Researcher: The target is a VRR-NUC domain-containing protein, or possibly one domain of it: MTTIKEKIPSEHHEQALFVQWFRRTYPGVLIHSIPNGGHRSKSAAVALKVEGTVAGIPDLFIPAWRLWIEMKRIKGGIVSPDQKKIIEYLKSVGYQVIVCKGFLHAKEQIEQFDVKK

The starting binder is an antibody Fv, numbered sequentially along each chain: VH: EVQLQESGPSLVKPSQTLSLTCSVTGDSVTSKGWSWIRKFPGNKLEYMGYIAKYGVTVYHPSLKSRISITRDTSKNQYYLQLNSVTTEDTATYYCASLDGDVWGAGTTVTVSS VL: DIVLTQSPATLSVTPGDSVSLSCRASQSVIKFFHWYQQKSHESPRLLIKYANVRESGIPSRFSGSGSGTDFTLSINSVETEDFGMYFCQQFTWNSDTFGGGTKLEIK

Modelled complex:
């Protein structure tokens, strides 16, 4: 038996796949990541909060489309209370926000997105 | 169902410009990105370039000085133009969707005196 | 350019055999990697996208694995319609290349 059970990719892995796909598919359209986590020193994390980072801000922003994207794992990703609060705020001030479960879901959502609403 | 069909000359003389058309049916030429790919004698495939959904083009560096990909939304077509061809440009030319899920049937172009 | 090396160049098998086709990239392509089949007198057909996702309509006997530099296409119980050429493609960043192909032929 040589079947290898596939691991569930991290949301950072899925985000990297999505950003590379986006840049190939929509060259010239800016996509910008927001540093929301990952491994870093305590001093770097404290400095980012003092300099204005906000808990729960979505992972990616596409300015020309007024679109925020929260990237989650394929399975087991949960929208935190902080994330829900920020998403509600962003929608209330005129942005669109989508929550995506992995790269393929994000790709499908973007392909259906109507840029000129 | 999306369908792609290549058209153009089967014979082109060296130093001339090769011009091919891809006709798109079942989808809009502006709905996604579209590619040109060629297959040389001996089964070697080369990705030539693409035109993205919003009109930006990306070309293989080795072809960048000679290649142009354009489209016409009113005809629902996109085009390949390859300048200054040589016998080394003899190949079967394919149009395809950027994601690679749809291909045309291919058109064979011979570059010969 | 990122070079894709496919091996073996030719694979002779009997229908019913299970086979694996290899494609190795000269640099990591992560999962920006597709497998295609091309039968005689046909255009390429997408089999596996993003290294391990089977395209809609492709039989379950086809599967893909790998990430980074080493990729495998597996065909469980080869059928007579499976004979032909198999190509890998990578498309990382602004680089887009194909492998040299593996011919799957009847023994």
């Amino acid at each position: 038996m040589t079947t290898i059970k596939e691991k569930i990719p991290s949301e950072h892995h899925e985000q990297a796949l999505f950003v590379q796909w986006f840049r190939r598919t929509y060259p010239g359209v800016l996509i910008h990541s927001i540093p929301n986590g990952g491994h870093r020193s305590k001093s770097a994390a404290v400095a980012l909060k003092v300099e204005g980072t906000v808990a729960g801000i979505p992972d990616l922003f596409i300015p020309a489309w007024r679109l925020w994207i929260e990237m989650k794992r394929i399975k087991g990703g949960i929208v935190s209370p902080d994330q829900k609060k920020i998403i509600e705020y962003l929608k209330s001030v005129g942005y669109q926000v989508i929550v995506c479960k992995g790269f393929l879901h994000a790709k499908e959502q973007i392909e259906q997105f109507d840029v000129k609403k | 169902e999306v369908q792609l069909q290549e058209s153009g000359p089967s014979l082109v003389k060296p130093s001339q410009t090769l011009s091919l058309t891809c006709s798109v049916t079942g989808d809009s030429v502006t709905s996604k990105g579209w590619s040109w790919i060629r297959k040389f004698p001996g089964n070697k495939l080369e990705y030539m370039g693409y035109i993205a959904k919003y009109g930006v083009t990306v070309y293989h560096p080795s072809l960048k000085s000679r290649i142009s990909i354009t489209r016409d939304t009113s005809k629902n077509q996109y085009y390949l133009q390859l300048n200054s061809v040589t016998t080394e440009d003899t190949a079967t030319y394919y149009c395809a969707s950027l994601d690679g899920d749809v291909w045309g049937a291919g058109t064979t172009v011979t570059v010969s005196s | 350019d990122i070079v894709l090396t496919q091996s073996p160049a030719t694979l002779s098998v009997t229908p019913g055999d299970s086979v694996s086709l290899s494609c190795r990239a000269s640099q990591s392509v992560i999962k920006f990697f597709h497998w295609y089949q091309q039968k005689s007198h046909e255009s390429p057909r997408l089999l596996i996208k993003y290294a391990n996702v089977r395209e809609s309509g492709i039989p379950s006997r086809f599967s893909g694995s790998g990430s980074g530099t080493d990729f495998t296409l597996s065909i469980n119980s080869v059928e007579t319609e499976d004979f032909g050429m198999y190509f890998c493609q990578q498309f990382t960043w602004n680089s887009d290349t194909f492998g040299g192909g593996t011919k799957l032929e009847i023994k």

Where does it sit?

Modeller: On a mostly helical surface. Heavy-chain Y47, Y50 and L98 and light-chain F91 and D96 surround target R24. CDR-H2 covers target Y26 and P27, CDR-L1 meets L17 and Q20, and CDR-L2 lies against F103, L104 and K107. However plausible, all the structures and binding effects here are computed, not measured.

Researcher: What does heavy-chain Y50D+A52S do in CDR-H2?

Modeller: It is predicted to destabilize the complex severely. In the parent, Y50 hydrogen-bonds to the backbone of target R24, and A52 rests on target P27. Both sites become more polar, but the variant has no reliable placement, and neither mutation can be singled out.

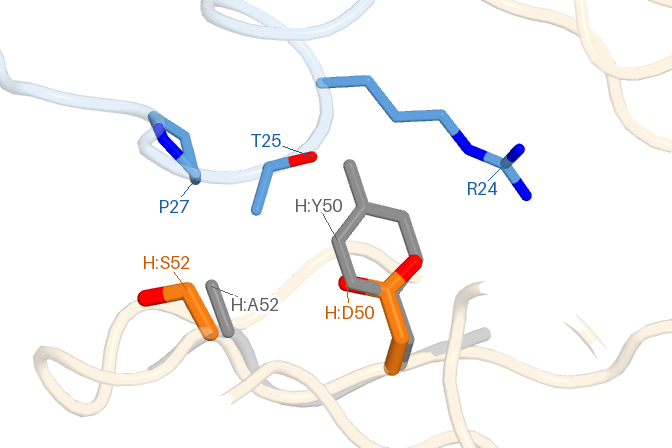
Heavy-chain Y50D+A52S near target R24, T25 and P27, with old side chains gray, new ones orange and target residues blue. Throughout, dashed lines are the polar contacts of just the one model drawn; the description keeps to bonds found in a majority of the models.

Researcher: And heavy-chain Y50W + light-chain F91E?

Modeller: That is far inferior by the score, with no dependable binding geometry. Tryptophan lacks the hydroxyl of Y50, while glutamate replaces a CDR-L3 ring lying against target R24. Either change could disturb the arginine's surroundings.

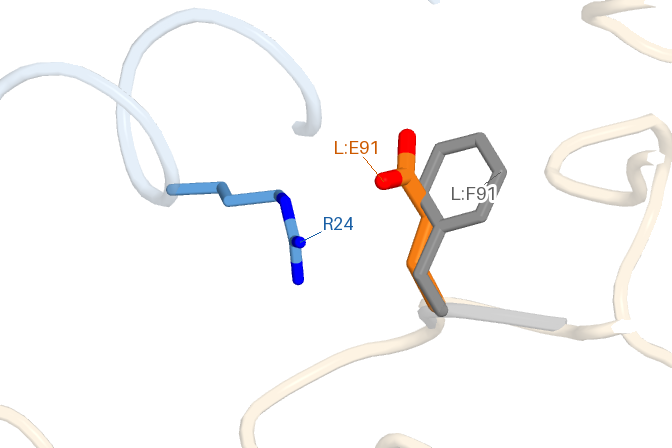
Light-chain F91E beside target R24.

Researcher: How about heavy-chain A52H+D99N?

Modeller: Predicted affinity falls sharply. Histidine may crowd target P27, where alanine fits, and asparagine removes the CDR-H3 charge that pairs with target K107. These remain guesses, since the model cannot settle on an arrangement.

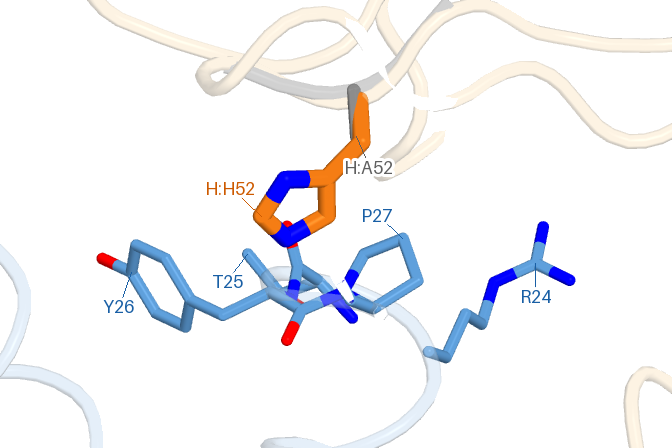
Heavy-chain A52H near target R24, T25, Y26 and P27, with the variant laid onto the parent's pose.

Researcher: What about light-chain D96Y alone, in CDR-L3?

Modeller: It is predicted to be very damaging. The parent's aspartate forms a salt bridge with target R24. Losing that charge and adding a bulky ring may both contribute, though the variant's docking is too uncertain to tell.

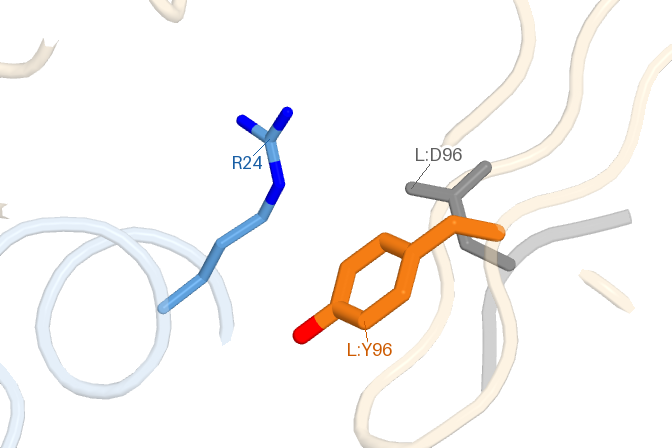
Light-chain D96Y beside target R24.

Researcher: And heavy-chain L98R, in CDR-H3?

Modeller: The modelled interface deteriorates drastically, leaving no trustworthy structure. Leucine provides a nonpolar surface for target R24. An arginine there would put positive charge beside positive charge, a likely source of trouble.

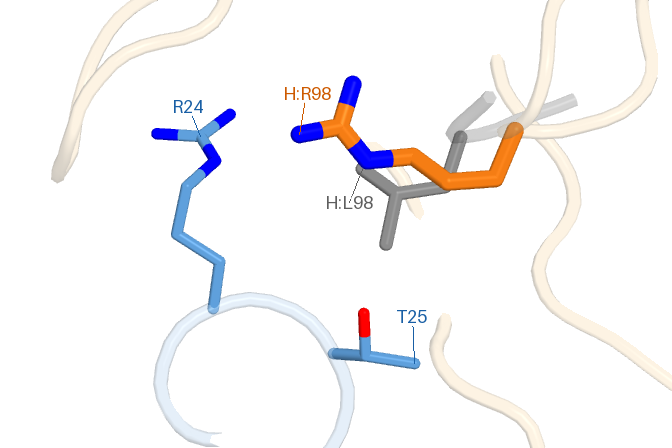
Heavy-chain L98R near target R24 and T25.

Researcher: How does light-chain V53I+D96S fare?

Modeller: It is inferior by the score. Isoleucine in CDR-L2 touches target L104 as valine does, but serine gives up the salt bridge to target R24 and finds no lasting partner. Heavy-chain Y47 also loses its hydrogen bond to R24, and light-chain Y50 slips off L104.

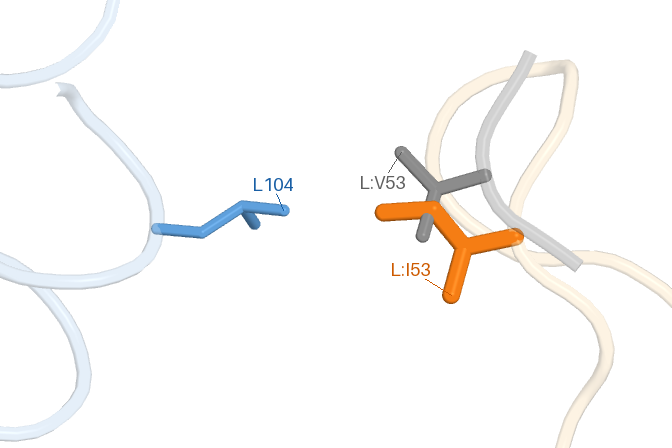
Light-chain V53I beside target L104.

Researcher: What happens with light-chain F91D?

Modeller: It is predicted to be tolerated, with no clear gain, so the parent stays. Aspartate still lies against target R24 and adds a salt bridge, while heavy-chain L98 picks up target T25. The charge pairing may just offset the loss of the ring.

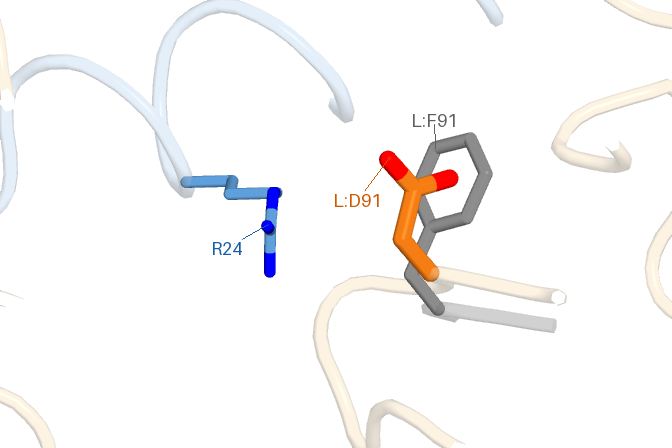
Light-chain F91D beside target R24.

Researcher: And heavy-chain K53S+L98F?

Modeller: Predicted affinity falls steeply, and the complex becomes ill-defined. Serine may be too short to replace lysine against target Y26, and phenylalanine may be too bulky beside target R24. This step cannot separate the two.

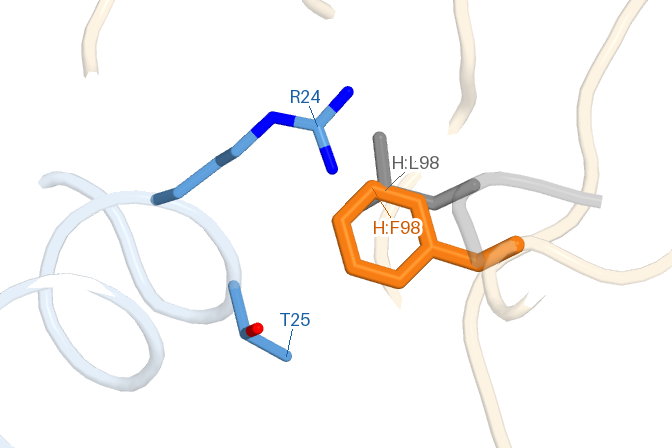
Heavy-chain L98F near target R24 and T25.

Researcher: What about heavy-chain D99N + light-chain Y50W?

Modeller: The pair is predicted to destabilize the complex greatly. It removes the charge facing target K107 and enlarges the ring set against target F103, L104 and K107. No convincing pose emerges. Both variants carrying D99N do badly, but each has another mutation.

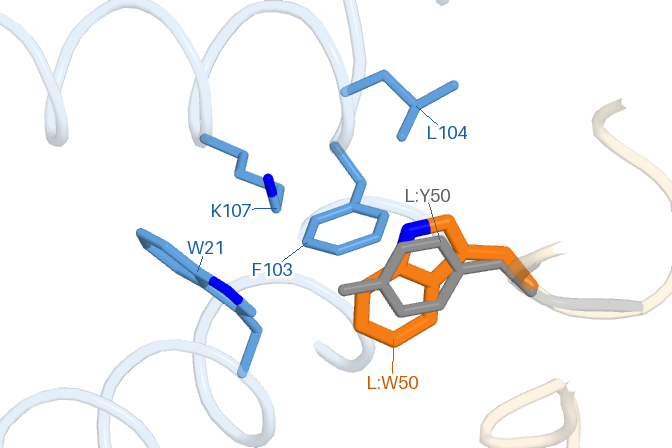
Light-chain Y50W near target W21, F103, L104 and K107, with the variant laid onto the parent's pose.

Researcher: Does light-chain N52S, in CDR-L2, change anything?

Modeller: Predicted affinity is essentially unchanged, and the mutation is not kept. Asparagine hydrogen-bonds to target E6, whereas serine makes no consistent contact. That bond apparently contributes little.

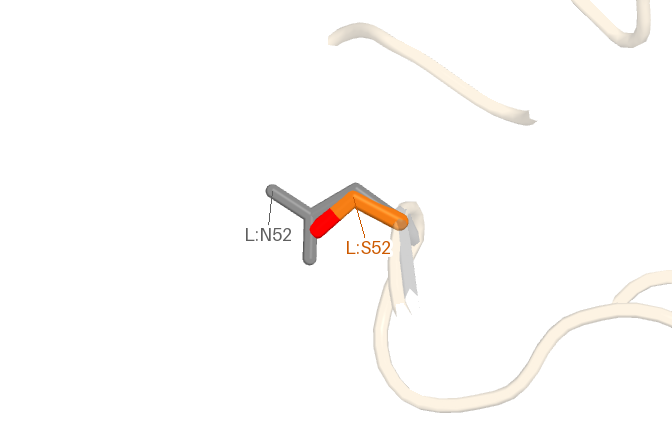
Light-chain N52S, with the parent laid onto the new pose and no target residue close enough to draw.

Researcher: And light-chain V53I by itself?

Modeller: It is level with the parent by the score and is set aside. The larger side chain keeps the contact with target L104, while light-chain Y50 loses its own. This points to D96S as the costly half of the earlier pair.

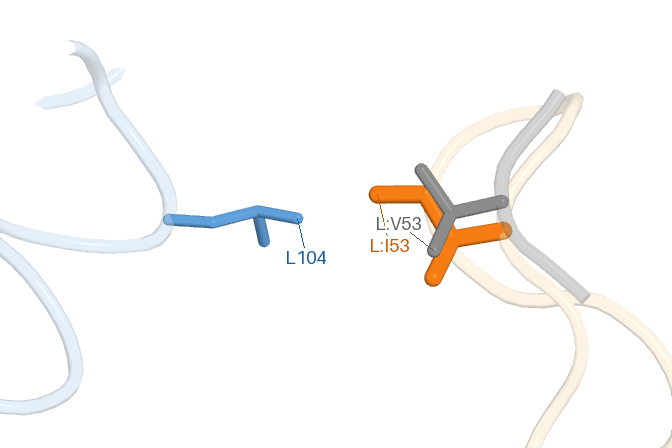
Light-chain V53I beside target L104.

Researcher: What does heavy-chain D99E do?

Modeller: The modelled interface improves, and this becomes the parent. Glutamate trades aspartate's salt bridge with target K107 for a hydrogen bond to target W21, probably through its longer reach. It remains near the like-charged target E111.

CDR-H2 contacts shift too. Heavy-chain K53 leaves target Y26 for a salt bridge with target D114, and heavy-chain Y54 leaves target W65 and hydrogen-bonds to D114. Light-chain Y50 loses target L104. The gain may therefore extend beyond the mutated site.

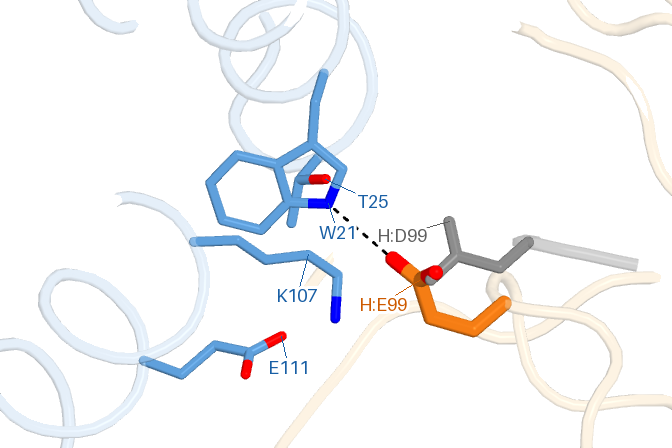
Heavy-chain D99E among target W21, T25, K107 and E111.

Researcher: How about light-chain W93Y, in CDR-L3?

Modeller: It is predicted to be tolerated, without benefit, and is not carried forward. Tryptophan lies against target Q20, which tyrosine only grazes. The heavy-chain links to target D114 also vanish, so the contacts do not explain the even result.

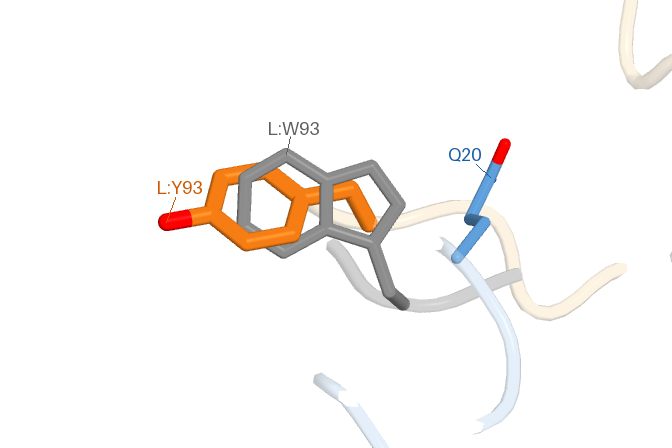
Light-chain W93Y beside target Q20.

Researcher: And heavy-chain Y50Q + light-chain T92G?

Modeller: Predicted affinity falls. Glutamine keeps the hydrogen bond to the backbone of target R24 but loses the packing that the ring gives in this parent. Light-chain position 92 only brushes target Q20 either way. The heavy chain loses target D114, while its Y54 regains target W65. The ring may matter, but so may the flexibility that glycine adds.

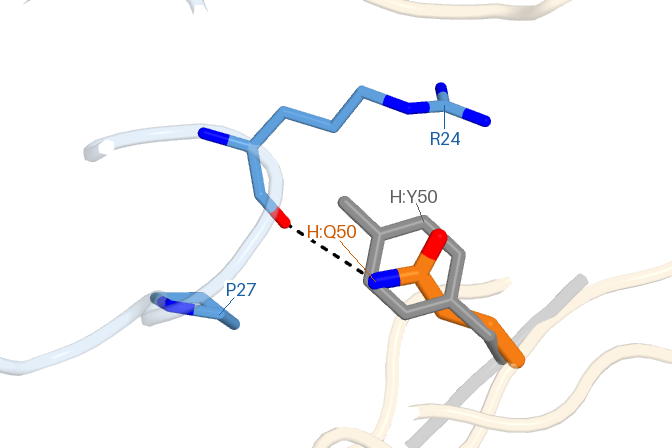
Heavy-chain Y50Q near target R24 and P27.

Researcher: What about heavy-chain L98D + light-chain Y50N?

Modeller: This is predicted to be highly damaging, and no credible placement remains. Small polar groups replace the leucine against target R24 and the ring against target F103 and K107. Lost packing at either site could be responsible.

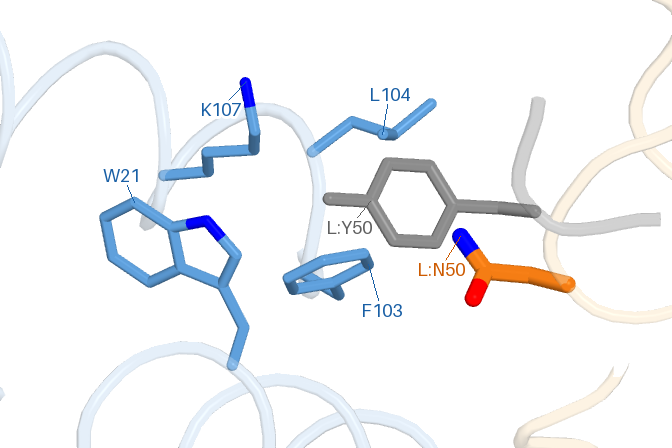
Light-chain Y50N near target W21, F103, L104 and K107.

Researcher: How does light-chain K31R+W93H fare?

Modeller: It is superior by the score and becomes the parent. In CDR-L1, lysine only skims target H13 and L17, whereas arginine lies against both. Histidine touches target Q20 more lightly than tryptophan, and heavy-chain Y54 gains a hydrogen bond to target K117. Closer CDR-L1 packing may help, but neither mutation is isolated.

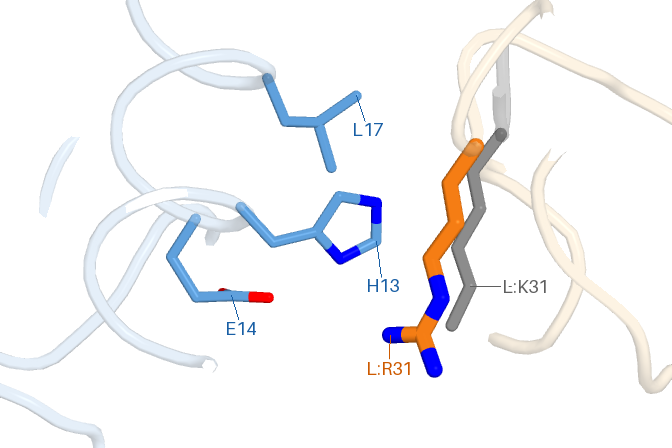
Light-chain K31R near target H13, E14 and L17.

Researcher: And light-chain R31V+F32M, both in CDR-L1?

Modeller: The pair is predicted to stabilize the complex and is kept. Valine loses target H13 and hardly reaches L17. Methionine retains phenylalanine's contacts with target Q20 and W21 but gives up L17. Meanwhile, light-chain I30 settles onto target A16, light-chain T92 onto target Q20, and light-chain Y50 back onto target L104. Smaller or more flexible side chains may let their neighbours sit closer.

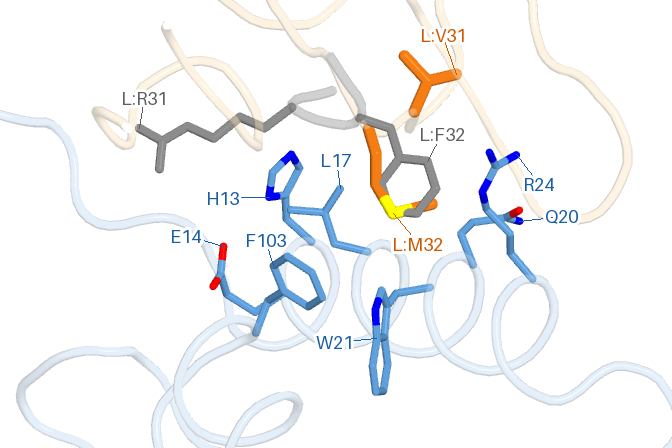
Light-chain R31V+F32M near target H13, E14, L17, Q20, W21, R24 and F103.

Researcher: Which design is best overall?

Modeller: That one, far superior to the start by the score and with a confidently modelled interface. It carries heavy-chain D99E and light-chain K31V+F32M+W93H: VH: EVQLQESGPSLVKPSQTLSLTCSVTGDSVTSKGWSWIRKFPGNKLEYMGYIAKYGVTVYHPSLKSRISITRDTSKNQYYLQLNSVTTEDTATYYCASLEGDVWGAGTTVTVSS VL: DIVLTQSPATLSVTPGDSVSLSCRASQSVIVMFHWYQQKSHESPRLLIKYANVRESGIPSRFSGSGSGTDFTLSINSVETEDFGMYFCQQFTHNSDTFGGGTKLEIK

In this model, light-chain H93 hydrogen-bonds to target Q20 and lies against target R23 and R24, while light-chain I30 covers target H13, A16 and L17.

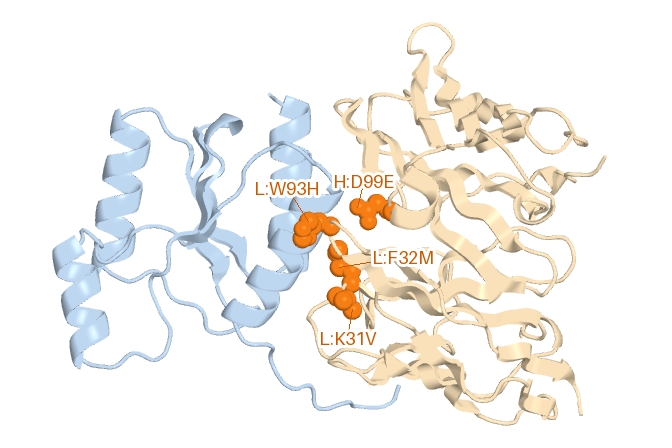
The final complex, with the target pale blue, the binder pale orange and side chains that differ from the start as orange spheres.

Researcher: So what does this target want from a binder?

Modeller: The predictions favor enclosing target R24 with an acid at light-chain 96, leucine at heavy-chain 98, and tyrosines at heavy-chain 47 and 50. Light-chain 91 accepts phenylalanine or aspartate. They also favor glutamate at heavy-chain 99 to reach target W21, with heavy-chain K53 and Y54 facing target D114.

Along the target helix from H13 to W21, the preferred light-chain combination is nonpolar I30, V31 and M32 with hydrogen-bonding H93. Light-chain Y50 against target F103, L104 and K107, and small heavy-chain A52 against target P27, look worth keeping, although they change only in pairs. The clearest things to avoid, by these predictions, are a positive charge at heavy-chain 98 and loss of the acid at light-chain 96.